# Mutating a nanobody against a glycine cleavage H protein

How can a binder cover a greasy surface while also accommodating the charged side chains and strand backbone around it? That is the problem at this site on a probable glycine cleavage system H protein from unclassified Theionarchaea. All structures and effects described here come from a prediction model, and real binding may differ.

Target sequence: MKISDFEMPEGLYYSESYAWVKREGDLVRIGVIDFAVKLAGKIEYVDLPLYGEHFEKDEIFGTVESGKWVGEMIMPVSGEIADTNTPLLKNPSLVYDDPYGEGWLIVVNPDNMDDVSLLMSNPEEIKAWLKKEIKAAEKVKK

Starting nanobody: EVQLVESGGGLVQAGGSLRLSCVASGITSSDFFLAWYRQPPGNERDWVATIFKSLTAIADSVKGRFTVSRDNAKNTLYLQMNSLEPEDTATYYCWDIRNGIWGQGTLVTVSS

This is the structural model for those sequences.
Amino acid sequence: MKISDFEMPEGLYYSESYAWVKREGDLVRIGVIDFAVKLAGKIEYVDLPLYGEHFEKDEIFGTVESGKWVGEMIMPVSGEIADTNTPLLKNPSLVYDDPYGEGWLIVVNPDNMDDVSLLMSNPEEIKAWLKKEIKAAEKVKK
Amino acid sequence: EVQLVESGGGLVQAGGSLRLSCVASGITSSDFFLAWYRQPPGNERDWVATIFKSLTAIADSVKGRFTVSRDNAKNTLYLQMNSLEPEDTATYYCWDIRNGIWGQGTLVTVSS
Repeated sequence: MKISDFEMPEGLYYSESYAWVKREGDLVRIGVIDFAVKLAGKIEYVDLPLYGEHFEKDEIFGTVESGKWVGEMIMPVSGEIADTNTPLLKNPSLVYDDPYGEGWLIVVNPDNMDDVSLLMSNPEEIKAWLKKEIKAAEKVKK
Repeated sequence: EVQLVESGGGLVQAGGSLRLSCVASGITSSDFFLAWYRQPPGNERDWVATIFKSLTAIADSVKGRFTVSRDNAKNTLYLQMNSLEPEDTATYYCWDIRNGIWGQGTLVTVSS
């Protein structure tokens, strides 16, 4: 689906901290939503965790940097890093250019897969939420 | 109803440091949509820094000297100002992005 000019693919889960989450068997893939990367601008640097590190929900697992903006990447569910998108170290712009595809950040083995169901997945809820975020962002861009 | 109260301003010598606070009341979310602006005497308000949830930005003119942080439990936004110079003299305002509400400001005076 598309809200204003921002893509929000169906079939994903979304955190209020601008993460998208995709179930891939017993694992989840995590990246940054289109709105957040467009707000920050073209990504110049990423700092991502290593395979095997564990994070609790709401912990910072990494950062992305663009111009004046720094984005702290917030863990949407507790789990262990199963894979990291190391190509981003050489080509961080993929986060901006293809946020739902090649711009993914990490793959996680969740401590409890049921935690994923607590994230936003209802289209009406997602639309209402993102419209509020977009409205707030309009006051930021000067 | 949202209210913002700035504090921590005062007189400081060049090279010194100050930590400003912005206490936000009436906010029901733990997420922050707040900014720091400053108004030098006789000038317009200039943007200093923004927290937009997990995203932060800092103006180039103060990058490396000023940092922003927050305390979600206290609904407080902080501005840590280091290596202060006389040009940093201004009234510093907290601004609520969502509601368009300004605090009353806190005066910072940096002497030579």

Numbering is sequential along each chain and follows no antibody scheme. The nanobody's CDR2 loop lies along a target strand containing Trp69, while CDR3 meets the end of a helix near the target's Lys139. Each variant is compared with the working design, the best so far.

## L55I

What happens when CDR2's Leu55 becomes its isomer, isoleucine? The variant is predicted to bind far more weakly. Leucine rests against the target's Tyr18 and Trp69, whereas isoleucine yields no reliable placement of the binder. Branching nearer the backbone may suit this spot poorly.

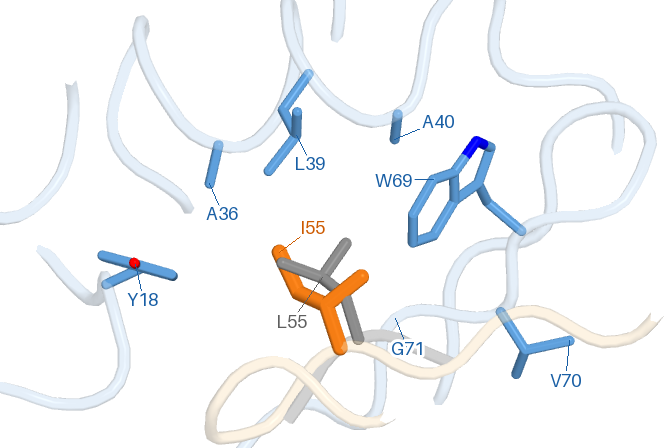
L55I near target Tyr18, Leu39 and Trp69, with the old side chain gray, the new one orange and target residues blue. Each close-up shows one of several predicted models, with close polar atoms joined by dashes; the text goes by what most predictions agree on, which may be fewer bonds.

## F33Y

What does adding a hydroxyl to Phe33 in CDR1 do? Predicted binding is tighter, and Tyr33 joins the working design. Phenylalanine only grazes the target's Tyr18, Glu133 and Ala136. Tyrosine packs against Glu133 and hydrogen-bonds to it, which probably explains the gain. Elsewhere, binder Trp47 picks up target Lys142, and binder Phe52 leaves target Tyr18.

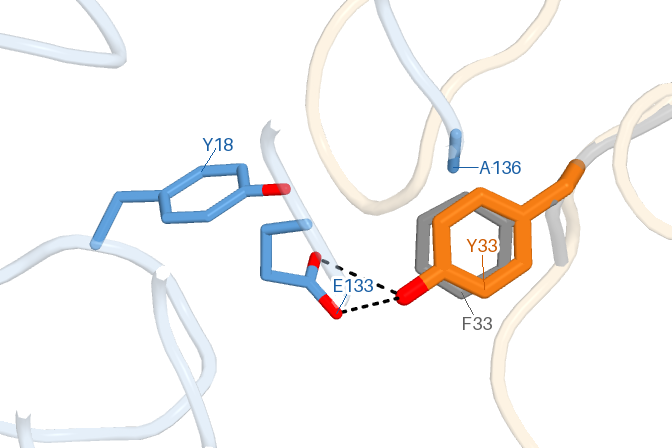
F33Y beside target Tyr18, Glu133 and Ala136.

## K53R

How does arginine compare with lysine at CDR2 position 53? It is inferior by the score, so lysine stays. Lys53 forms a salt bridge with target Glu133, hydrogen-bonds to the Glu16 backbone and leans on Tyr18. With arginine the binder sits differently, placing the new side chain against the target's like-charged Lys90. Positive charge alone seems insufficient.

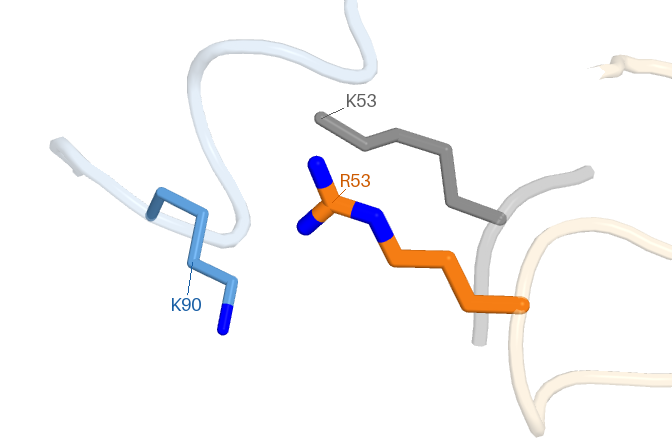
K53R near target Lys90, with the old binder superimposed on the new pose.

## I97F

What follows when CDR3's Ile97 becomes aromatic? Much weaker binding is predicted. Both side chains touch the target's Lys139 and Val140, but binder Tyr33 and Trp47 lose their packing against target Glu133 and Lys142, respectively. The larger ring may shift the surrounding interface.

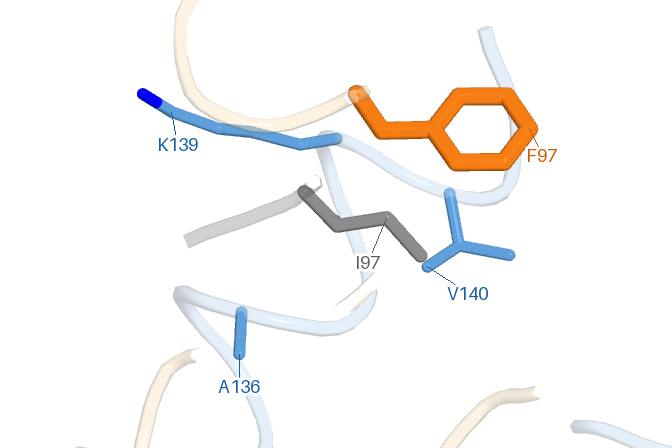
I97F beside target Ala136, Lys139 and Val140.

## F52L

How does leucine fare in place of Phe52 in CDR2? By the score, it is far inferior. The phenyl ring nestles among the target's Phe35, Leu39, Trp69, Ala136, Ala137 and Val140, and with leucine the model finds no convincing complex. A smaller side chain probably underfills this hydrophobic pocket.

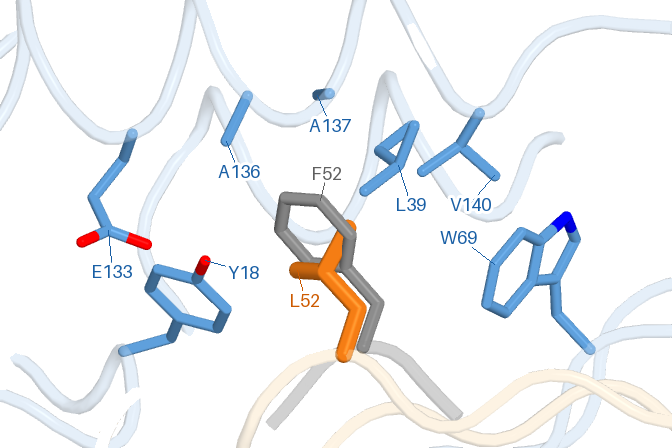
F52L among target residues including Leu39, Trp69 and Val140.

## T56I

What if CDR2's Thr56 trades its hydroxyl for more hydrocarbon? Predicted binding is essentially unchanged, and threonine is retained. Either residue makes a backbone-to-backbone hydrogen bond with target Val70, which needs no particular side chain. Binder Trp47 loses contact with target Lys142 at no evident cost.

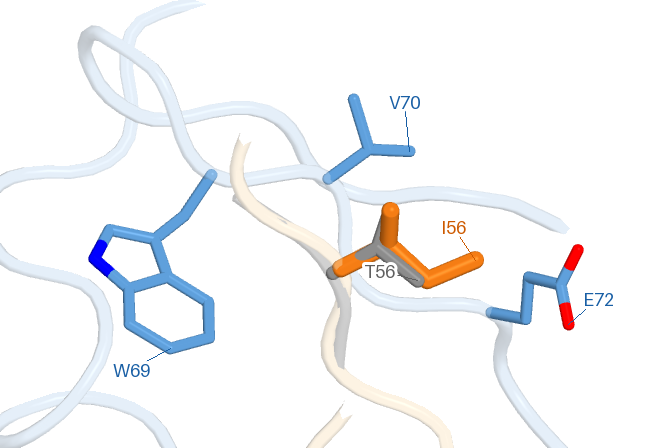
T56I beside target Trp69, Val70 and Glu72.

## A57D

What does a negative charge do at CDR2's Ala57? This variant is predicted to bind more weakly. Aspartate keeps alanine's contacts with target Lys68 and Trp69 and adds a salt bridge to Lys68. However, two hydrogen bonds disappear: one between the backbones of binder Ile58 and target Lys68, and one from binder Lys63 to the target's Gly67 backbone. Their loss may outweigh the new charge pair.

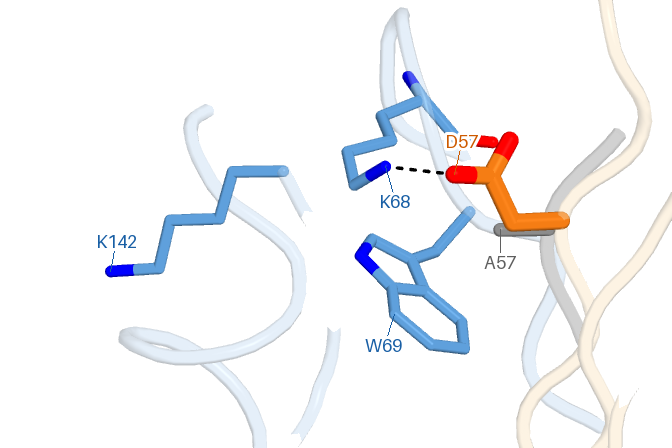
A57D near target Lys68, Trp69 and Lys142.

## I97Q

How does polar glutamine perform at binder position 97? It is markedly inferior by the score. Of isoleucine's two target partners it keeps Val140 but loses Lys139. Binder Arg98 also loses its backbone hydrogen bond to Lys139, and binder Trp47 leaves target Lys142, although binder Phe52 regains target Tyr18. Together with I97F, this suggests a preference for a compact aliphatic side chain.

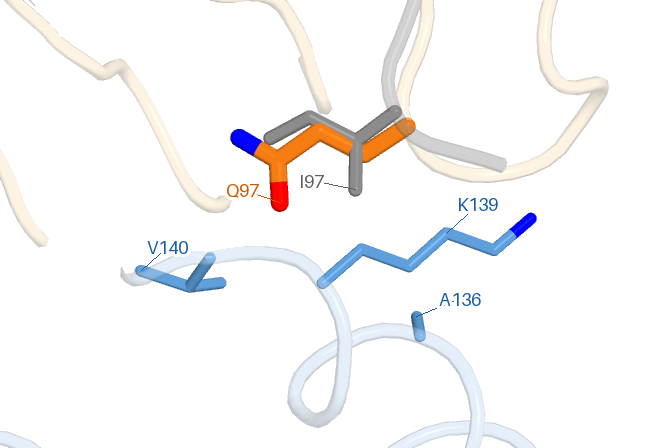
I97Q beside target Ala136, Lys139 and Val140.

## R98K

What changes when CDR3's Arg98 becomes lysine? The two are about level by the score, so arginine remains. Each lies against target Ala136 and hydrogen-bonds through its backbone to Lys139. Neither interaction appears to depend on arginine's guanidinium group.

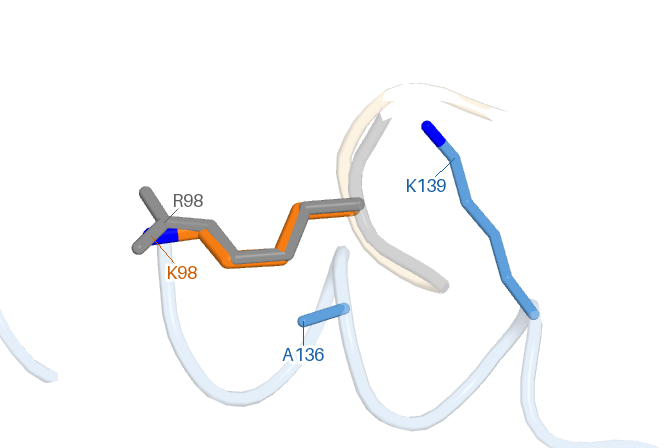
R98K beside target Ala136 and Lys139.

## W95A

What is the effect of trimming CDR3's Trp95 to alanine? The variant is predicted to bind much more weakly. Tryptophan lies against target Lys139, and without it no dependable pose emerges. That contact hardly explains so large a drop, so the ring may also support the binder's own loop.

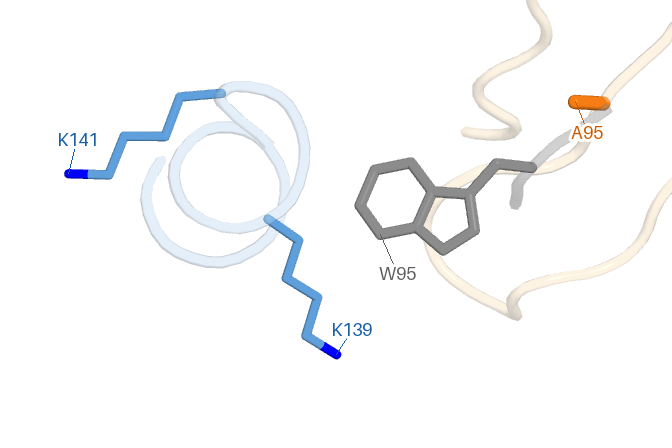
W95A near target Lys139 and Lys141.

## L55Y

How does tyrosine behave at binder position 55? Predicted binding weakens sharply. Leu55 touches target Leu39 and Trp69 in the working design, while the tyrosine variant has no trustworthy pose. Its hydroxyl may lack room or a partner in these largely nonpolar surroundings.

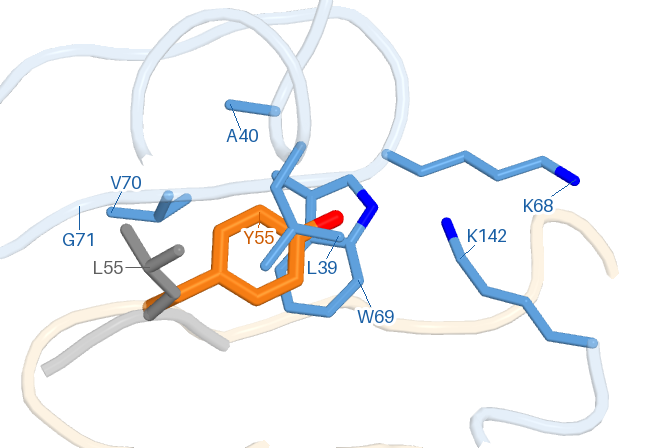
L55Y near target Leu39, Ala40 and Trp69, with the variant overlaid on the earlier design's pose.

## L55F

And phenylalanine at the same position? The variant is predicted to bind more tightly and becomes the working design, carrying Tyr33 and Phe55. The ring keeps leucine's contact with target Trp69, gives up Leu39 and reaches Tyr18, Ala36, Ala40, Gly71 and Met73. It seems to fill the recess more completely, without isoleucine's early branch or tyrosine's hydroxyl.

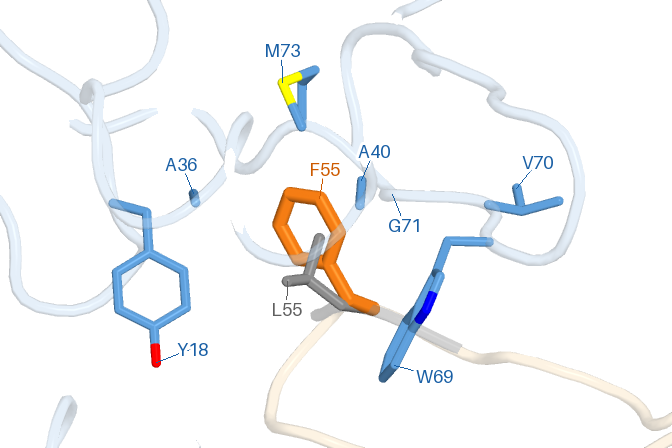
L55F among target Tyr18, Ala36, Ala40, Trp69, Gly71 and Met73.

## F52Q

What does glutamine do at binder position 52? The result is greatly inferior by the score. Phenylalanine's packing between target Trp69 and the helices gives way to an unresolved binding mode. A flexible amide is probably a poor match for those nonpolar walls.

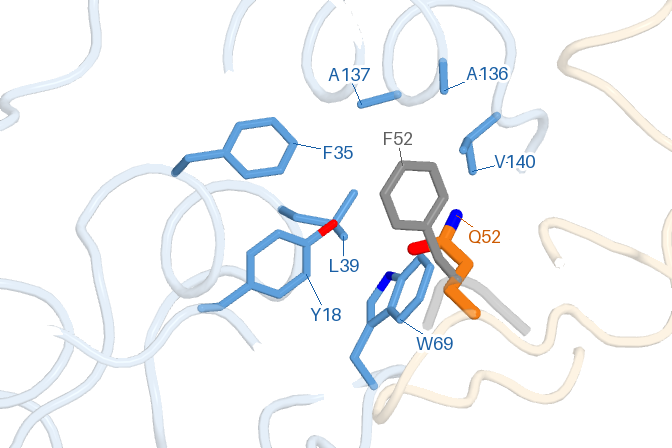
F52Q near target Phe35, Leu39 and Trp69, with the variant overlaid on the earlier design's pose.

## F52D

How does aspartate compare with Phe52? Far weaker binding is expected, and the model cannot place the binder with any assurance. Occupying the ring's place beside target Leu39 and Val140 would strip water from a charged group while leaving much of the pocket empty.

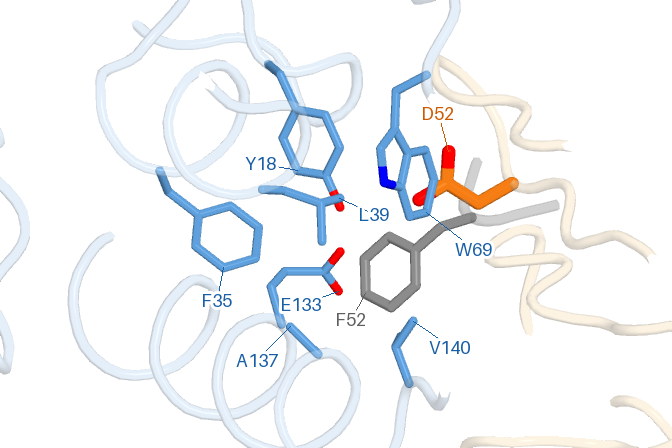
F52D near target Leu39, Trp69 and Val140, with the variant overlaid on the earlier design's pose.

## F52L with Phe55 present

How does leucine at position 52 fare in this newer background? It is inferior by the score, though less drastically than before. This time there is a pose, perhaps steadied by binder Phe55. Leucine touches target Tyr18 and Trp69 but loses all of phenylalanine's helix contacts and Val140. Binder Tyr33 gains target Ala136, while binder Trp95 leaves target Lys139.

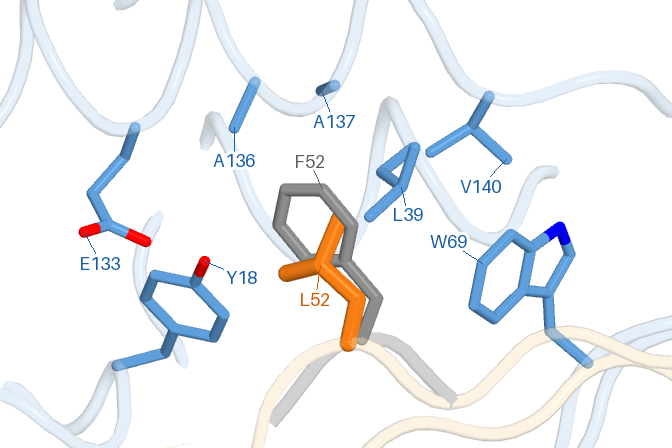
F52L near target Tyr18, Leu39, Trp69 and Val140.

## F52H

What about histidine, a different ring, at position 52? The variant is predicted to bind far more weakly. No credible arrangement replaces phenylalanine's fit in the target pocket. Imidazole is smaller and more polar, so the four substitutes together suggest that both size and hydrophobicity matter.

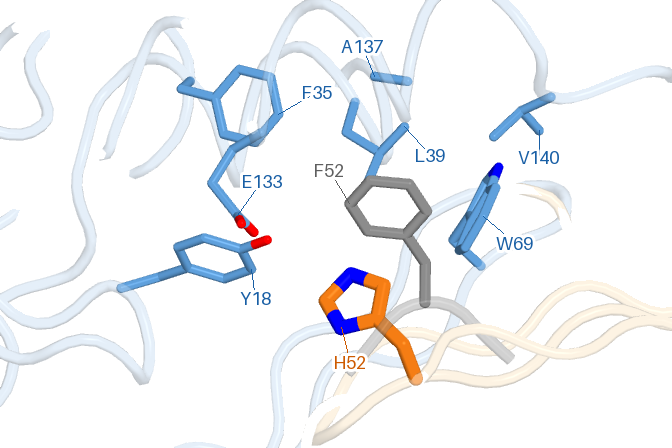
F52H near target Phe35, Leu39 and Trp69, with the variant overlaid on the earlier design's pose.

## T56M

What does the longer methionine do at binder position 56? Predicted binding hardly moves, and threonine stays. The backbone bond to target Val70 persists, and an added contact with Glu72 brings no clear benefit. As with isoleucine, the main chain seems to do the work.

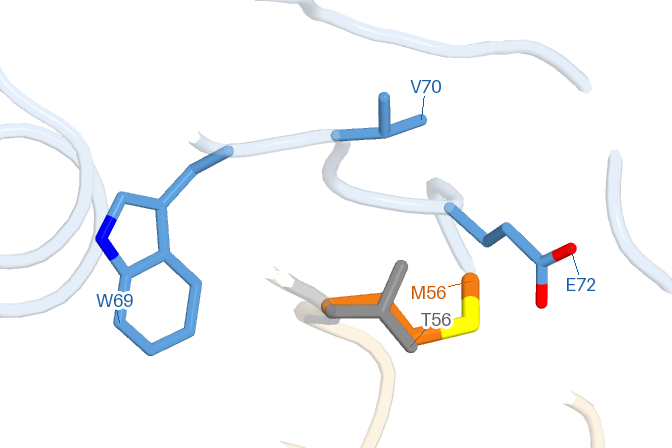
T56M beside target Trp69, Val70 and Glu72.

## What this target wants from a binder

The best design overall is F33Y+L55F. It is far superior to the start by the score, and its interface is predicted with confidence.

Final nanobody: EVQLVESGGGLVQAGGSLRLSCVASGITSSDFYLAWYRQPPGNERDWVATIFKSFTAIADSVKGRFTVSRDNAKNTLYLQMNSLEPEDTATYYCWDIRNGIWGQGTLVTVSS

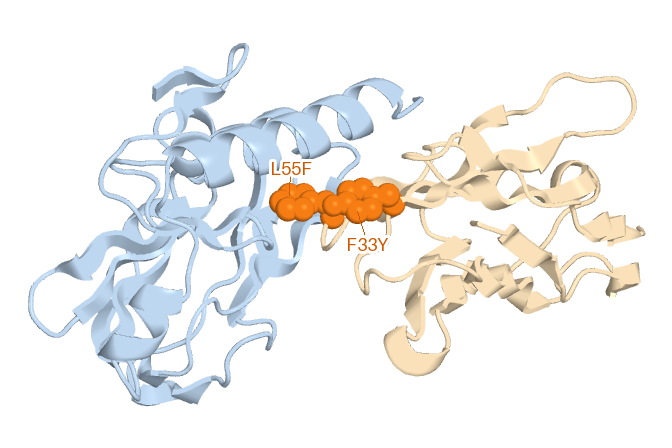
The final complex, with the target pale blue, the binder pale orange and the side chains changed by F33Y+L55F as orange spheres.

The predictions favor a hydrophobic center built from binder Phe52 and Phe55, both packed against target Trp69 and reaching toward the helices. Beside it, they favor binder Tyr33 and Lys53 as hydrogen-bond and salt-bridge partners for target Glu133. In CDR3, they favor bulky Trp95 and compact Ile97 against the target's Lys139–Val140 region.

Binder Ser54 and Thr56 pair with the target's strand backbone at Glu72 and Val70. Position 56 tolerates both substitutes tried, and position 98 accepts either arginine or lysine.

The models disfavor smaller or polar residues at binder position 52, isoleucine or tyrosine at 55, arginine at 53, alanine at 95, and phenylalanine or glutamine at 97. They also disfavor aspartate at 57, where a new salt bridge comes with the loss of hydrogen bonds to the target's backbone.